# Designing an antibody Fv against a HicA family toxin

The target is a type II toxin-antitoxin system HicA family toxin from a Thermoleophilia bacterium: MGPQLPSLTAKQLVKLLKRHGFETAGFDGSHQFLRHPDGRITTVPMHAGVTIKKGLMHEIMRQCGLTRDDLFRK

The starting binder is an antibody Fv: VH: QVQLVQSGAEVKKPGASVKVSCKASGYNFIDGLMHWVRQAPGQGLEWIGKIDPEEDTTHFNQKFEDRATLTVDRSTSTVYMELSSLRSEDTAVYYCAKEDDDFKIYWGQGTTVTVSS VL: DIQMTQSPSSLSASVGDRVTITCRTSGNINKLLAWYQQKPGKAPKLLIYNANKLQDAVPSRFSGSGSGTDYTLTISSLQPEDFATYYCQHQYSYPFTFGGGTKVEIK

Structure prediction before any mutation:
Amino acid sequence: MGPQLPSLTAKQLVKLLKRHGFETAGFDGSHQFLRHPDGRITTVPMHAGVTIKKGLMHEIMRQCGLTRDDLFRK
Amino acid sequence: QVQLVQSGAEVKKPGASVKVSCKASGYNFIDGLMHWVRQAPGQGLEWIGKIDPEEDTTHFNQKFEDRATLTVDRSTSTVYMELSSLRSEDTAVYYCAKEDDDFKIYWGQGTTVTVSS
Amino acid sequence: DIQMTQSPSSLSASVGDRVTITCRTSGNINKLLAWYQQKPGKAPKLLIYNANKLQDAVPSRFSGSGSGTDYTLTISSLQPEDFATYYCQHQYSYPFTFGGGTKVEIK
Repeated sequence: MGPQLPSLTAKQLVKLLKRHGFETAGFDGSHQFLRHPDGRITTVPMHAGVTIKKGLMHEIMRQCGLTRDDLFRK
Repeated sequence: QVQLVQSGAEVKKPGASVKVSCKASGYNFIDGLMHWVRQAPGQGLEWIGKIDPEEDTTHFNQKFEDRATLTVDRSTSTVYMELSSLRSEDTAVYYCAKEDDDFKIYWGQGTTVTVSS
Repeated sequence: DIQMTQSPSSLSASVGDRVTITCRTSGNINKLLAWYQQKPGKAPKLLIYNANKLQDAVPSRFSGSGSGTDYTLTISSLQPEDFATYYCQHQYSYPFTFGGGTKVEIK
């Protein structure tokens, strides 16, 4: 069992996703859509000051192909 | 050290319901996802659905969405899968399977459900 | 839904042979692919996760490779205890789906 996933805010997660080649593809209310050129997509709820819940982070990692190690990189 | 222990075999008539339990130990129960998978005699594996024990949120294979229910009892670290309106083609071994943060899967021992008239 | 095409459906091989099983997917699964071994009357056993990572206590003769839509399980030197049915499964998107299985028989 590895270490617990780090807590990221929505802004931090979007920045991480952009470093991994995702670009903003639109908004629906407080949700930001991101799309990678290879067709991967994800949605991030943009609530200021609130960290992404563990379950949602796991599903975003699945959708975006992020590993635990990617979350620890600065 | 992850252990998943399932309830015993069930024999049901068509039209009945079955409720299979999966008791988890060796980890913090609300961490990870619990999946259910079945295998009919001599057949391959079929995903039924999953539950997030922390949020109680579910997702089902469309084939089962009308008939399958997943619930949790956090006090006993147990997940339940209920399948209603049973048919003979629901005869299978039913497995619970835990998915961890690294996407690794840990299986229960299986529960045989037989549906016969 | 992502479809999993596993081949061959069965094979016979001798002890010591190199065995290769393939899994092709209908869409990119970003290496979120697992390989399982199942013996009659038993639950599936995880061999490989994330396409190429070996599960604890699994013999090193098992390895996984691939990316995108094409994945391979290799047994470098088949042993008598390796007769079983092998399944691939993706965990990229719901619903999760399994390959149809490959039955490995020892000659």

The site is mainly helical, centred on target His58, Glu59, Arg62 and Gln63 and flanked by Lys54 and Arg68. The binder meets it chiefly through CDR-H3 and CDR-L3. Binder residues are labelled VH or VL, and unlabelled residues belong to the target. Numbering runs sequentially along each chain.

All structures and binding outcomes here are predictions, with no measured affinities behind them. Each step tests one mutation on the current lead, the best design so far.

## 1. VH E99H

Q: VH Glu99, in CDR-H3, hydrogen-bonds to His58 and forms a salt bridge with Arg62. What happens with histidine there?

A: The modelled interaction gets much weaker, and the starting design remains the lead. No reliable pose emerges. Histidine lacks the negative charge, so losing the pairing with Arg62 is a likely cause.

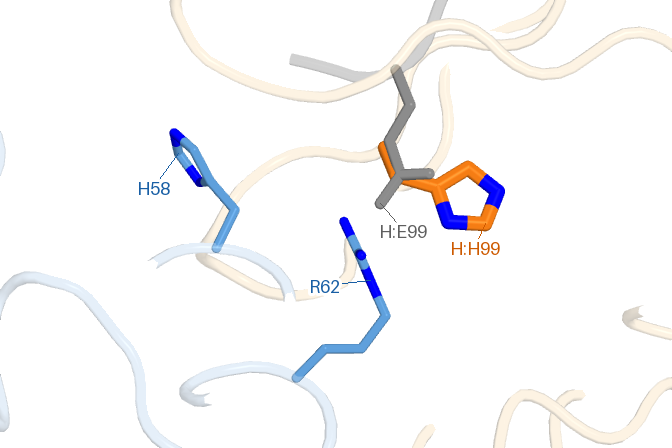
VH E99H beside His58 and Arg62, with the old side chain gray, the new one orange and target residues blue. Each close-up shows one of several predicted models, with close polar atoms joined by dashes; the text goes by what most predictions agree on, which may be fewer bonds.

## 2. VL Y92R

Q: VL Tyr92, in CDR-L3, rests against Gln63. How does arginine compare?

A: The variant is more likely to bind, by the model, and becomes the current lead. VL Arg92 keeps the packing and adds a hydrogen bond to the Gln63 backbone. Elsewhere, salt bridges join VH Lys50 to Glu59 and VH Glu55 to Lys53, while VL Asn30 meets Gly65. A long, flexible hydrogen-bond donor probably suits this stretch of backbone.

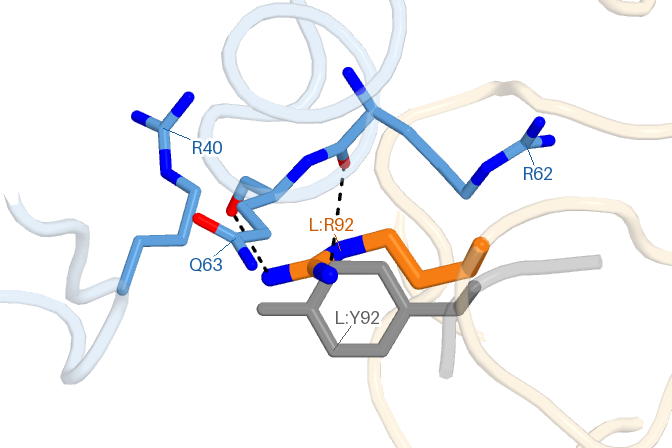
VL Y92R with Arg40, Arg62 and Gln63.

## 3. VH L33F

Q: VH Leu33, in CDR-H1, only grazes His58, Glu59 and Arg62. What does phenylalanine do?

A: Predicted binding weakens sharply, so leucine stays. The ring packs against Lys54 and His58, and the neighbouring binder backbone hydrogen-bonds to Lys54. However, salt bridges to Lys53, Lys54 and Glu59 disappear, and VH Lys50 approaches the similarly charged Arg62. The extra bulk seems to push charged partners out of register.

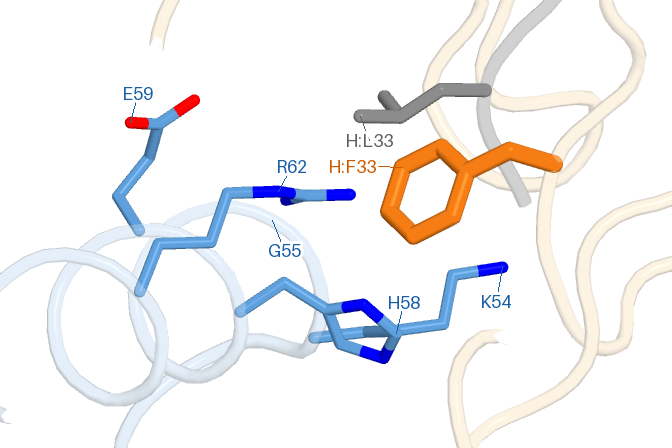
VH L33F with Lys54, His58, Glu59 and Arg62.

## 4. VL L32F

Q: VL Leu32, in CDR-L1, lies against Arg62. How does the same substitution fare here?

A: By the model, this variant is far less likely to bind, and it is dropped. It has no dependable pose to inspect, but the ring may be too large for the space beside Arg62.

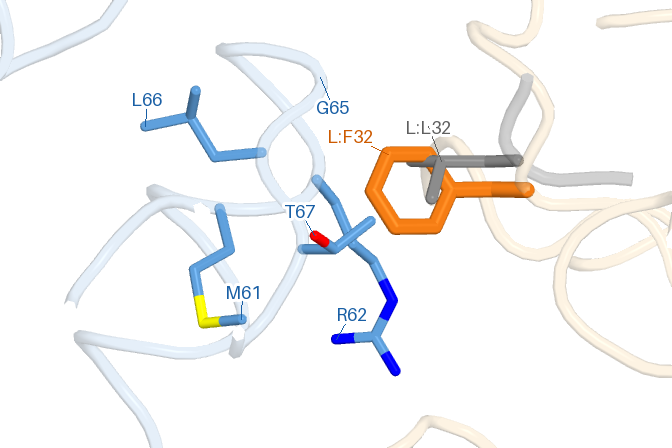
VL L32F with Met61, Arg62, Gly65, Leu66 and Thr67.

## 5. VL R92N

Q: VL Arg92 packs against Gln63 and hydrogen-bonds to its backbone. What follows from a change to asparagine?

A: The modelled interaction gets far weaker, and arginine is kept. The complex cannot be placed with confidence. Asparagine also donates hydrogen bonds, but may lack the necessary reach or packing surface.

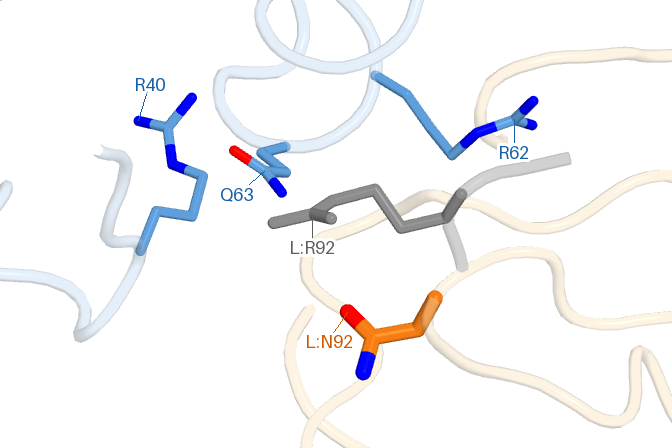
VL R92N with Arg40, Arg62 and Gln63.

## 6. VL Y94F

Q: VL Tyr94, in CDR-L3, hydrogen-bonds to Glu59 and Arg62 and leans on Glu59. What happens without its hydroxyl?

A: Predicted binding is about the same, and the lead stands. Phenylalanine only brushes those residues, and the VH Lys50 and VH Glu55 salt bridges lapse. These polar contacts apparently bring little net benefit, perhaps because water competes for them.

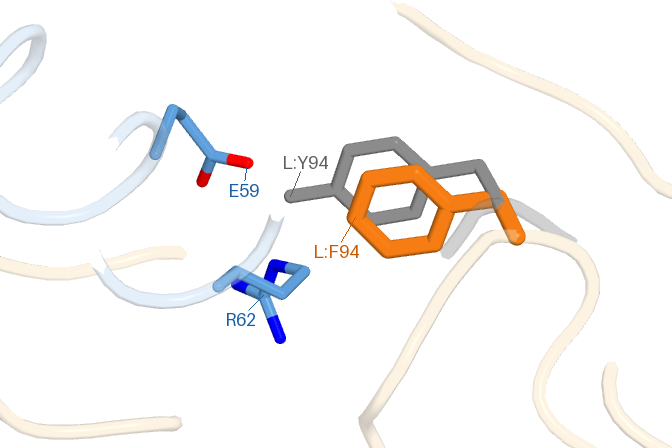
VL Y94F with Glu59 and Arg62.

## 7. VL Y94R

Q: VL Tyr94 touches both acidic Glu59 and basic Arg62. How does arginine fare in its place?

A: Binding becomes much less likely, by the model, so tyrosine remains. No trustworthy pose is found. Arginine could in principle pair with Glu59, but repulsion from Arg62 may outweigh that attraction.

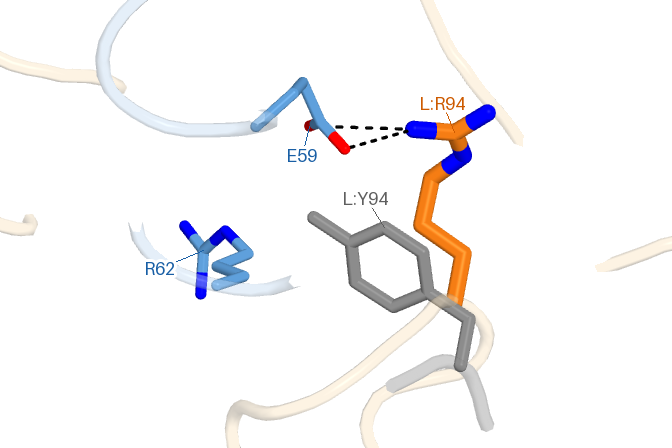
VL Y94R with Glu59 and Arg62.

## 8. VL N50H

Q: VL Asn50, in CDR-L2, sits against Thr67. What does histidine change?

A: The modelled interaction holds roughly steady, and the mutation is not adopted. Histidine still meets Thr67. VH Leu33 gains packing with His58 and VH Asp101 a salt bridge with Arg68, while VL Asn30 leaves Gly65 and VL Arg92 loses its bond to the Gln63 backbone. The gains and losses may cancel.

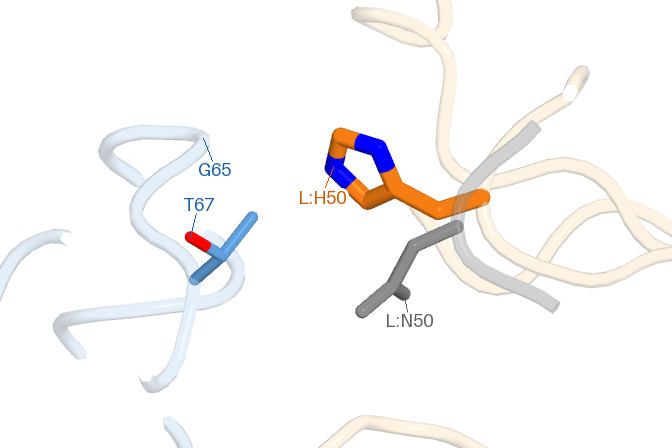
VL N50H with Gly65 and Thr67.

## 9. VL Y94M

Q: What if methionine replaces VL Tyr94, the hydrogen-bond partner of Glu59 and Arg62?

A: The variant is about as likely to bind, by the model, and the lead is unchanged. Methionine makes no lasting target contact. The VH Lys50 salt bridge goes, as does packing at Gly65 and Thr67. Together with steps 6 and 7, this suggests that avoiding positive charge here matters more than keeping tyrosine's contacts.

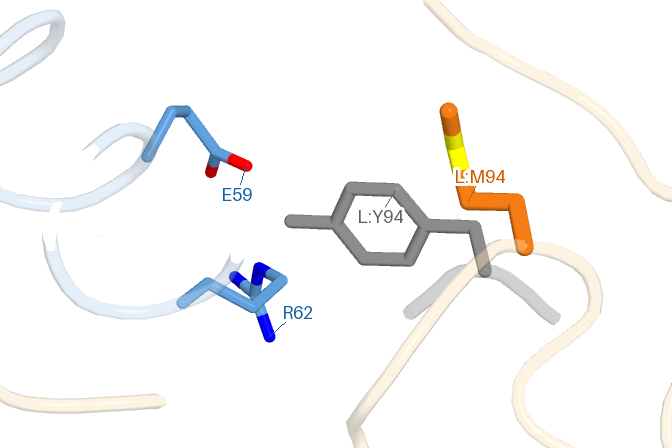
VL Y94M with Glu59 and Arg62.

## 10. VH F103W

Q: VH Phe103, in CDR-H3, nestles against His58, Met61 and Arg62. What is the effect of tryptophan?

A: The modelled interaction gets weaker, and the mutation is discarded. Tryptophan keeps those contacts and reaches Thr67, which VL Asn50 releases. Other VH residues add packing at Lys53, Lys54 and His58. The contacts do not explain the decline, though the larger ring may fit less comfortably.

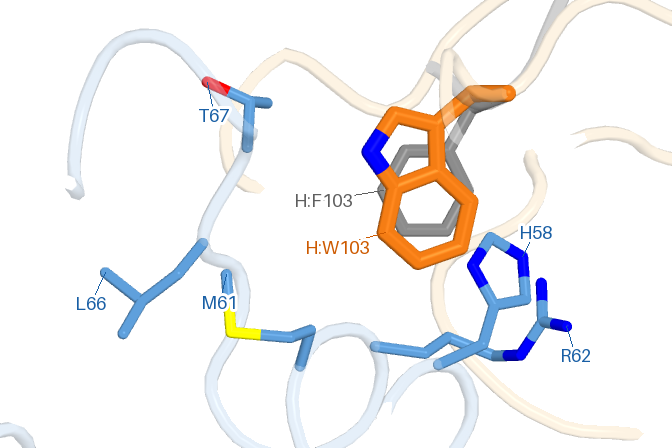
VH F103W with His58, Met61, Arg62 and Thr67.

## 11. VL R92E

Q: VL Arg92 engages Gln63 through packing and a bond to its backbone. What does reversing the charge do?

A: The design is far less likely to bind, by the model, and arginine stays. No convincing pose results. Glutamate cannot donate a hydrogen bond to a backbone carbonyl and, like asparagine, may offer less packing than tyrosine or arginine.

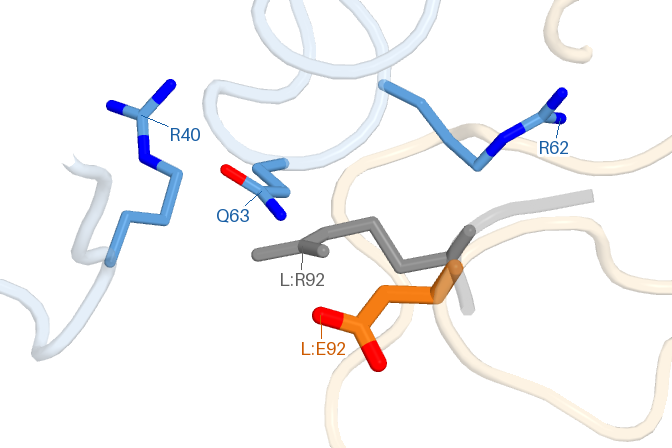
VL R92E, laid onto the earlier design's pose, with Arg40, Arg62 and Gln63.

## 12. VH D102S

Q: VH Asp102, in CDR-H3, forms a salt bridge with Arg68. How does serine compare?

A: Predicted binding falls steeply, so aspartate is retained. Serine hydrogen-bonds to Arg68 and VH Asp101 takes up a salt bridge with it, while VL Asn50 loses Thr67. Neither new contact appears to replace an acid at VH position 102.

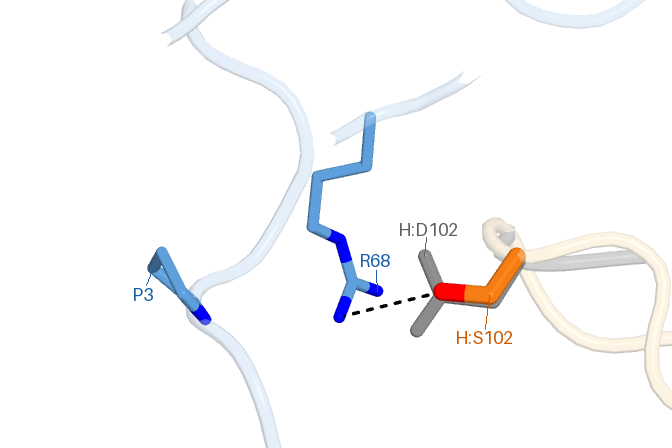
VH D102S with Pro3 and Arg68.

## 13. VL L32I

Q: VL Leu32 packs against Arg62. What happens with its isomer, isoleucine?

A: The modelled interaction weakens, and the lead keeps leucine. Isoleucine still touches Arg62, and VL Gln91 gains contacts there, but the VH Glu55 salt bridge and packing at Gly65 and Thr67 are lost. Branching nearer the backbone may shift the fit. With step 4, this suggests that shape matters here.

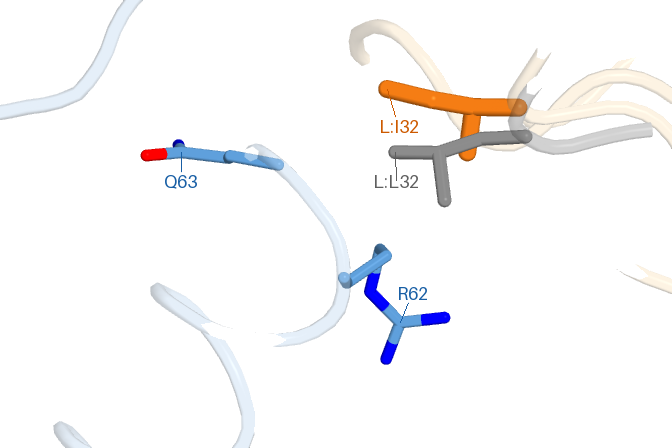
VL L32I, with the old binder laid onto the new pose, beside Arg62 and Gln63.

## 14. VH D102K

Q: VH Asp102 pairs with Arg68. What results from putting lysine there?

A: By the model, binding is much less likely, and the lead stands. Lysine leaves Arg68 and only skims Asp69. VH Asp101 engages Arg68, but the VH Lys50 salt bridge and packing at Gly65 and Thr67 vanish. As with serine, the missing negative charge is the probable cause.

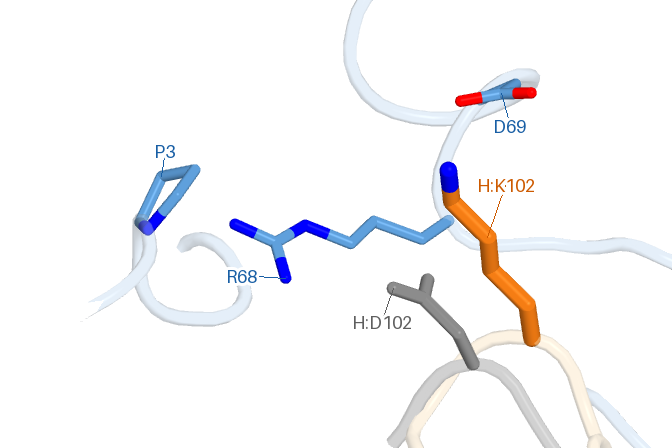
VH D102K with Pro3, Arg68 and Asp69.

## 15. VH D100Q

Q: VH Asp100, in CDR-H3, makes only glancing contact with His58. What does glutamine do?

A: The modelled interaction gets much weaker, so aspartate stays. No reliable pose emerges, and so faint a contact does not explain the loss. The aspartate may shape the loop or contribute to its attraction toward the target's basic residues.

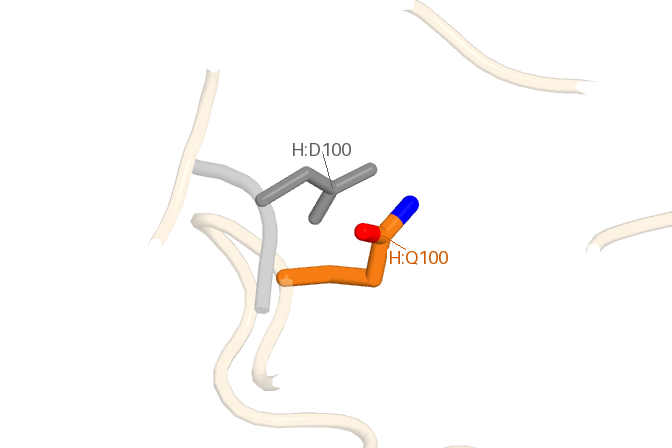
VH D100Q, with no target residue near enough to be drawn.

## 16. VL N30R

Q: VL Asn30, in CDR-L1, rests against Gly65. How does arginine fare?

A: The modelled interaction gets stronger, making this the current lead. VL Arg30 forms a salt bridge with Asp38, hydrogen-bonds to the Gly65 backbone and packs against Arg40. Elsewhere, packing is gained at Lys53, Lys54 and Glu59, and some is lost at Met61, Gln63 and Thr67. The new polar contacts plausibly outweigh repulsion from Arg40.

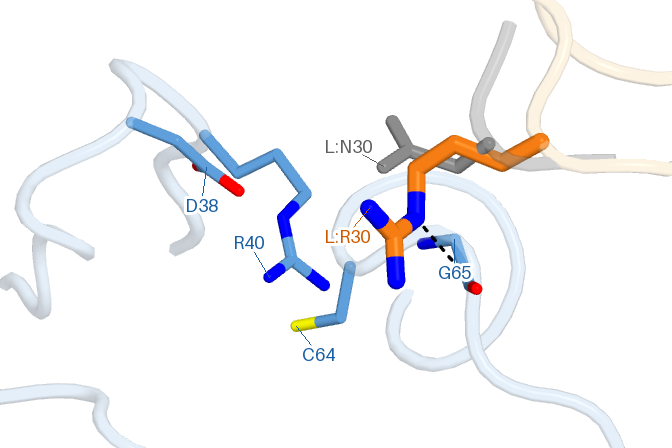
VL N30R with Asp38, Arg40, Cys64 and Gly65.

## 17. VH F103Y

Q: In the current lead, VH Phe103 lies against His58, Arg62 and Thr67. What does adding a hydroxyl do?

A: The variant is more likely to bind, by the model, and takes over as lead. Tyrosine preserves that packing and hydrogen-bonds to the backbones of Arg62 and Leu66. VH Asp102 gains a bond to the Arg68 backbone, while VL Leu32 loses its packing with Arg62. Tyrosine probably succeeds by reaching the backbone without tryptophan's width.

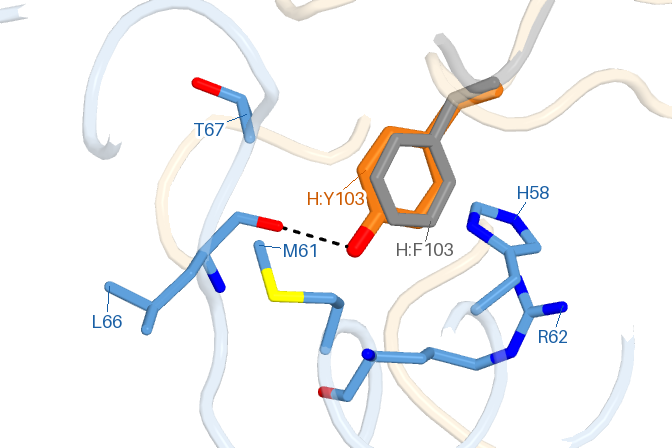
VH F103Y with His58, Arg62, Leu66 and Thr67.

## 18. VL Q91L

Q: VL Gln91, in CDR-L3, hydrogen-bonds to Arg62 through its own backbone. What happens with leucine?

A: The modelled interaction gets weaker, and glutamine is kept. The backbone bond survives, but VH Leu33 and VL Tyr94 stop packing against Glu59, and VL Tyr94 loses its bond to Arg62. Since that tyrosine's contacts seem dispensable in earlier steps, these losses are an incomplete explanation. Glutamine may support the surrounding loops.

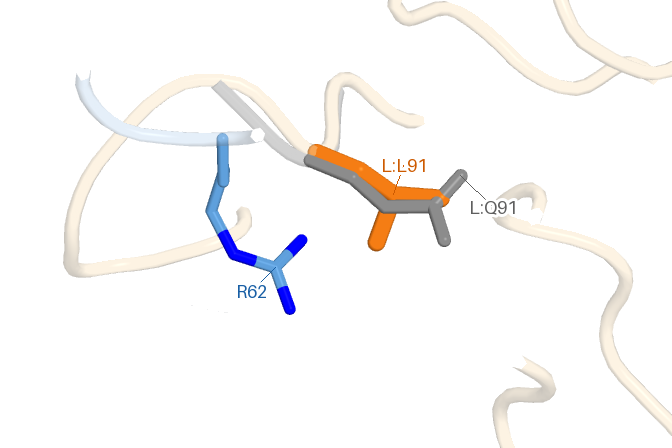
VL Q91L with Arg62.

## The resulting design

The best design carries VL Y92R, VL N30R and VH F103Y. By the model, it is far more likely to bind than the starting Fv, and its interface is predicted with confidence.

Its sequence is: VH: QVQLVQSGAEVKKPGASVKVSCKASGYNFIDGLMHWVRQAPGQGLEWIGKIDPEEDTTHFNQKFEDRATLTVDRSTSTVYMELSSLRSEDTAVYYCAKEDDDYKIYWGQGTTVTVSS VL: DIQMTQSPSSLSASVGDRVTITCRTSGNIRKLLAWYQQKPGKAPKLLIYNANKLQDAVPSRFSGSGSGTDYTLTISSLQPEDFATYYCQHQRSYPFTFGGGTKVEIK

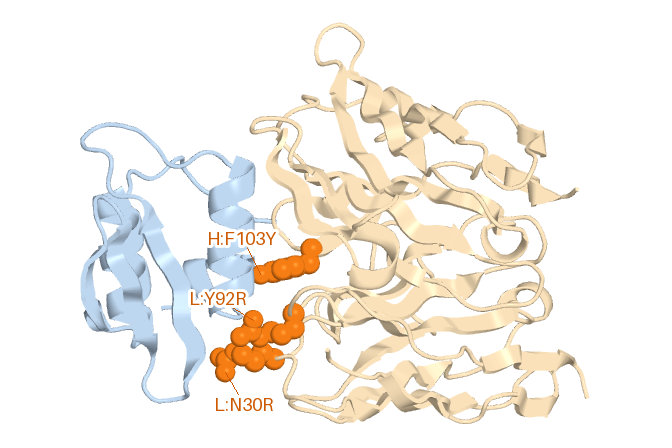
The whole final complex, with the target pale blue, the binder pale orange and side chains that differ from the start as orange spheres.

## What this target wants from a binder

The predictions favor an acidic CDR-H3 facing His58, Arg62 and Arg68. VH Glu99 pairs with Arg62, and in the final complex VH Asp101 forms the salt bridge with Arg68, while VH Asp102 packs against that residue and bonds to its backbone. Every replacement tried at VH 99, 100 or 102 greatly weakens predicted binding.

They also favor side chains that reach the target's backbone or peripheral charges. Tyrosine at VH 103 combines aromatic packing with bonds to the Arg62 and Leu66 backbones. Arginine at VL 92 reaches the backbones of Arg62 and Gln63, and arginine at VL 30 pairs with Asp38.

VL 94 tolerates phenylalanine or methionine and VL 50 tolerates histidine, without gain. The predictions argue against arginine at VL 94, asparagine or glutamate at VL 92, and leucine at VL 91. They prefer leucine to isoleucine at VL 32, and disfavor the added bulk of phenylalanine at VL 32 or VH 33 and of tryptophan at VH 103, even where it creates new contacts.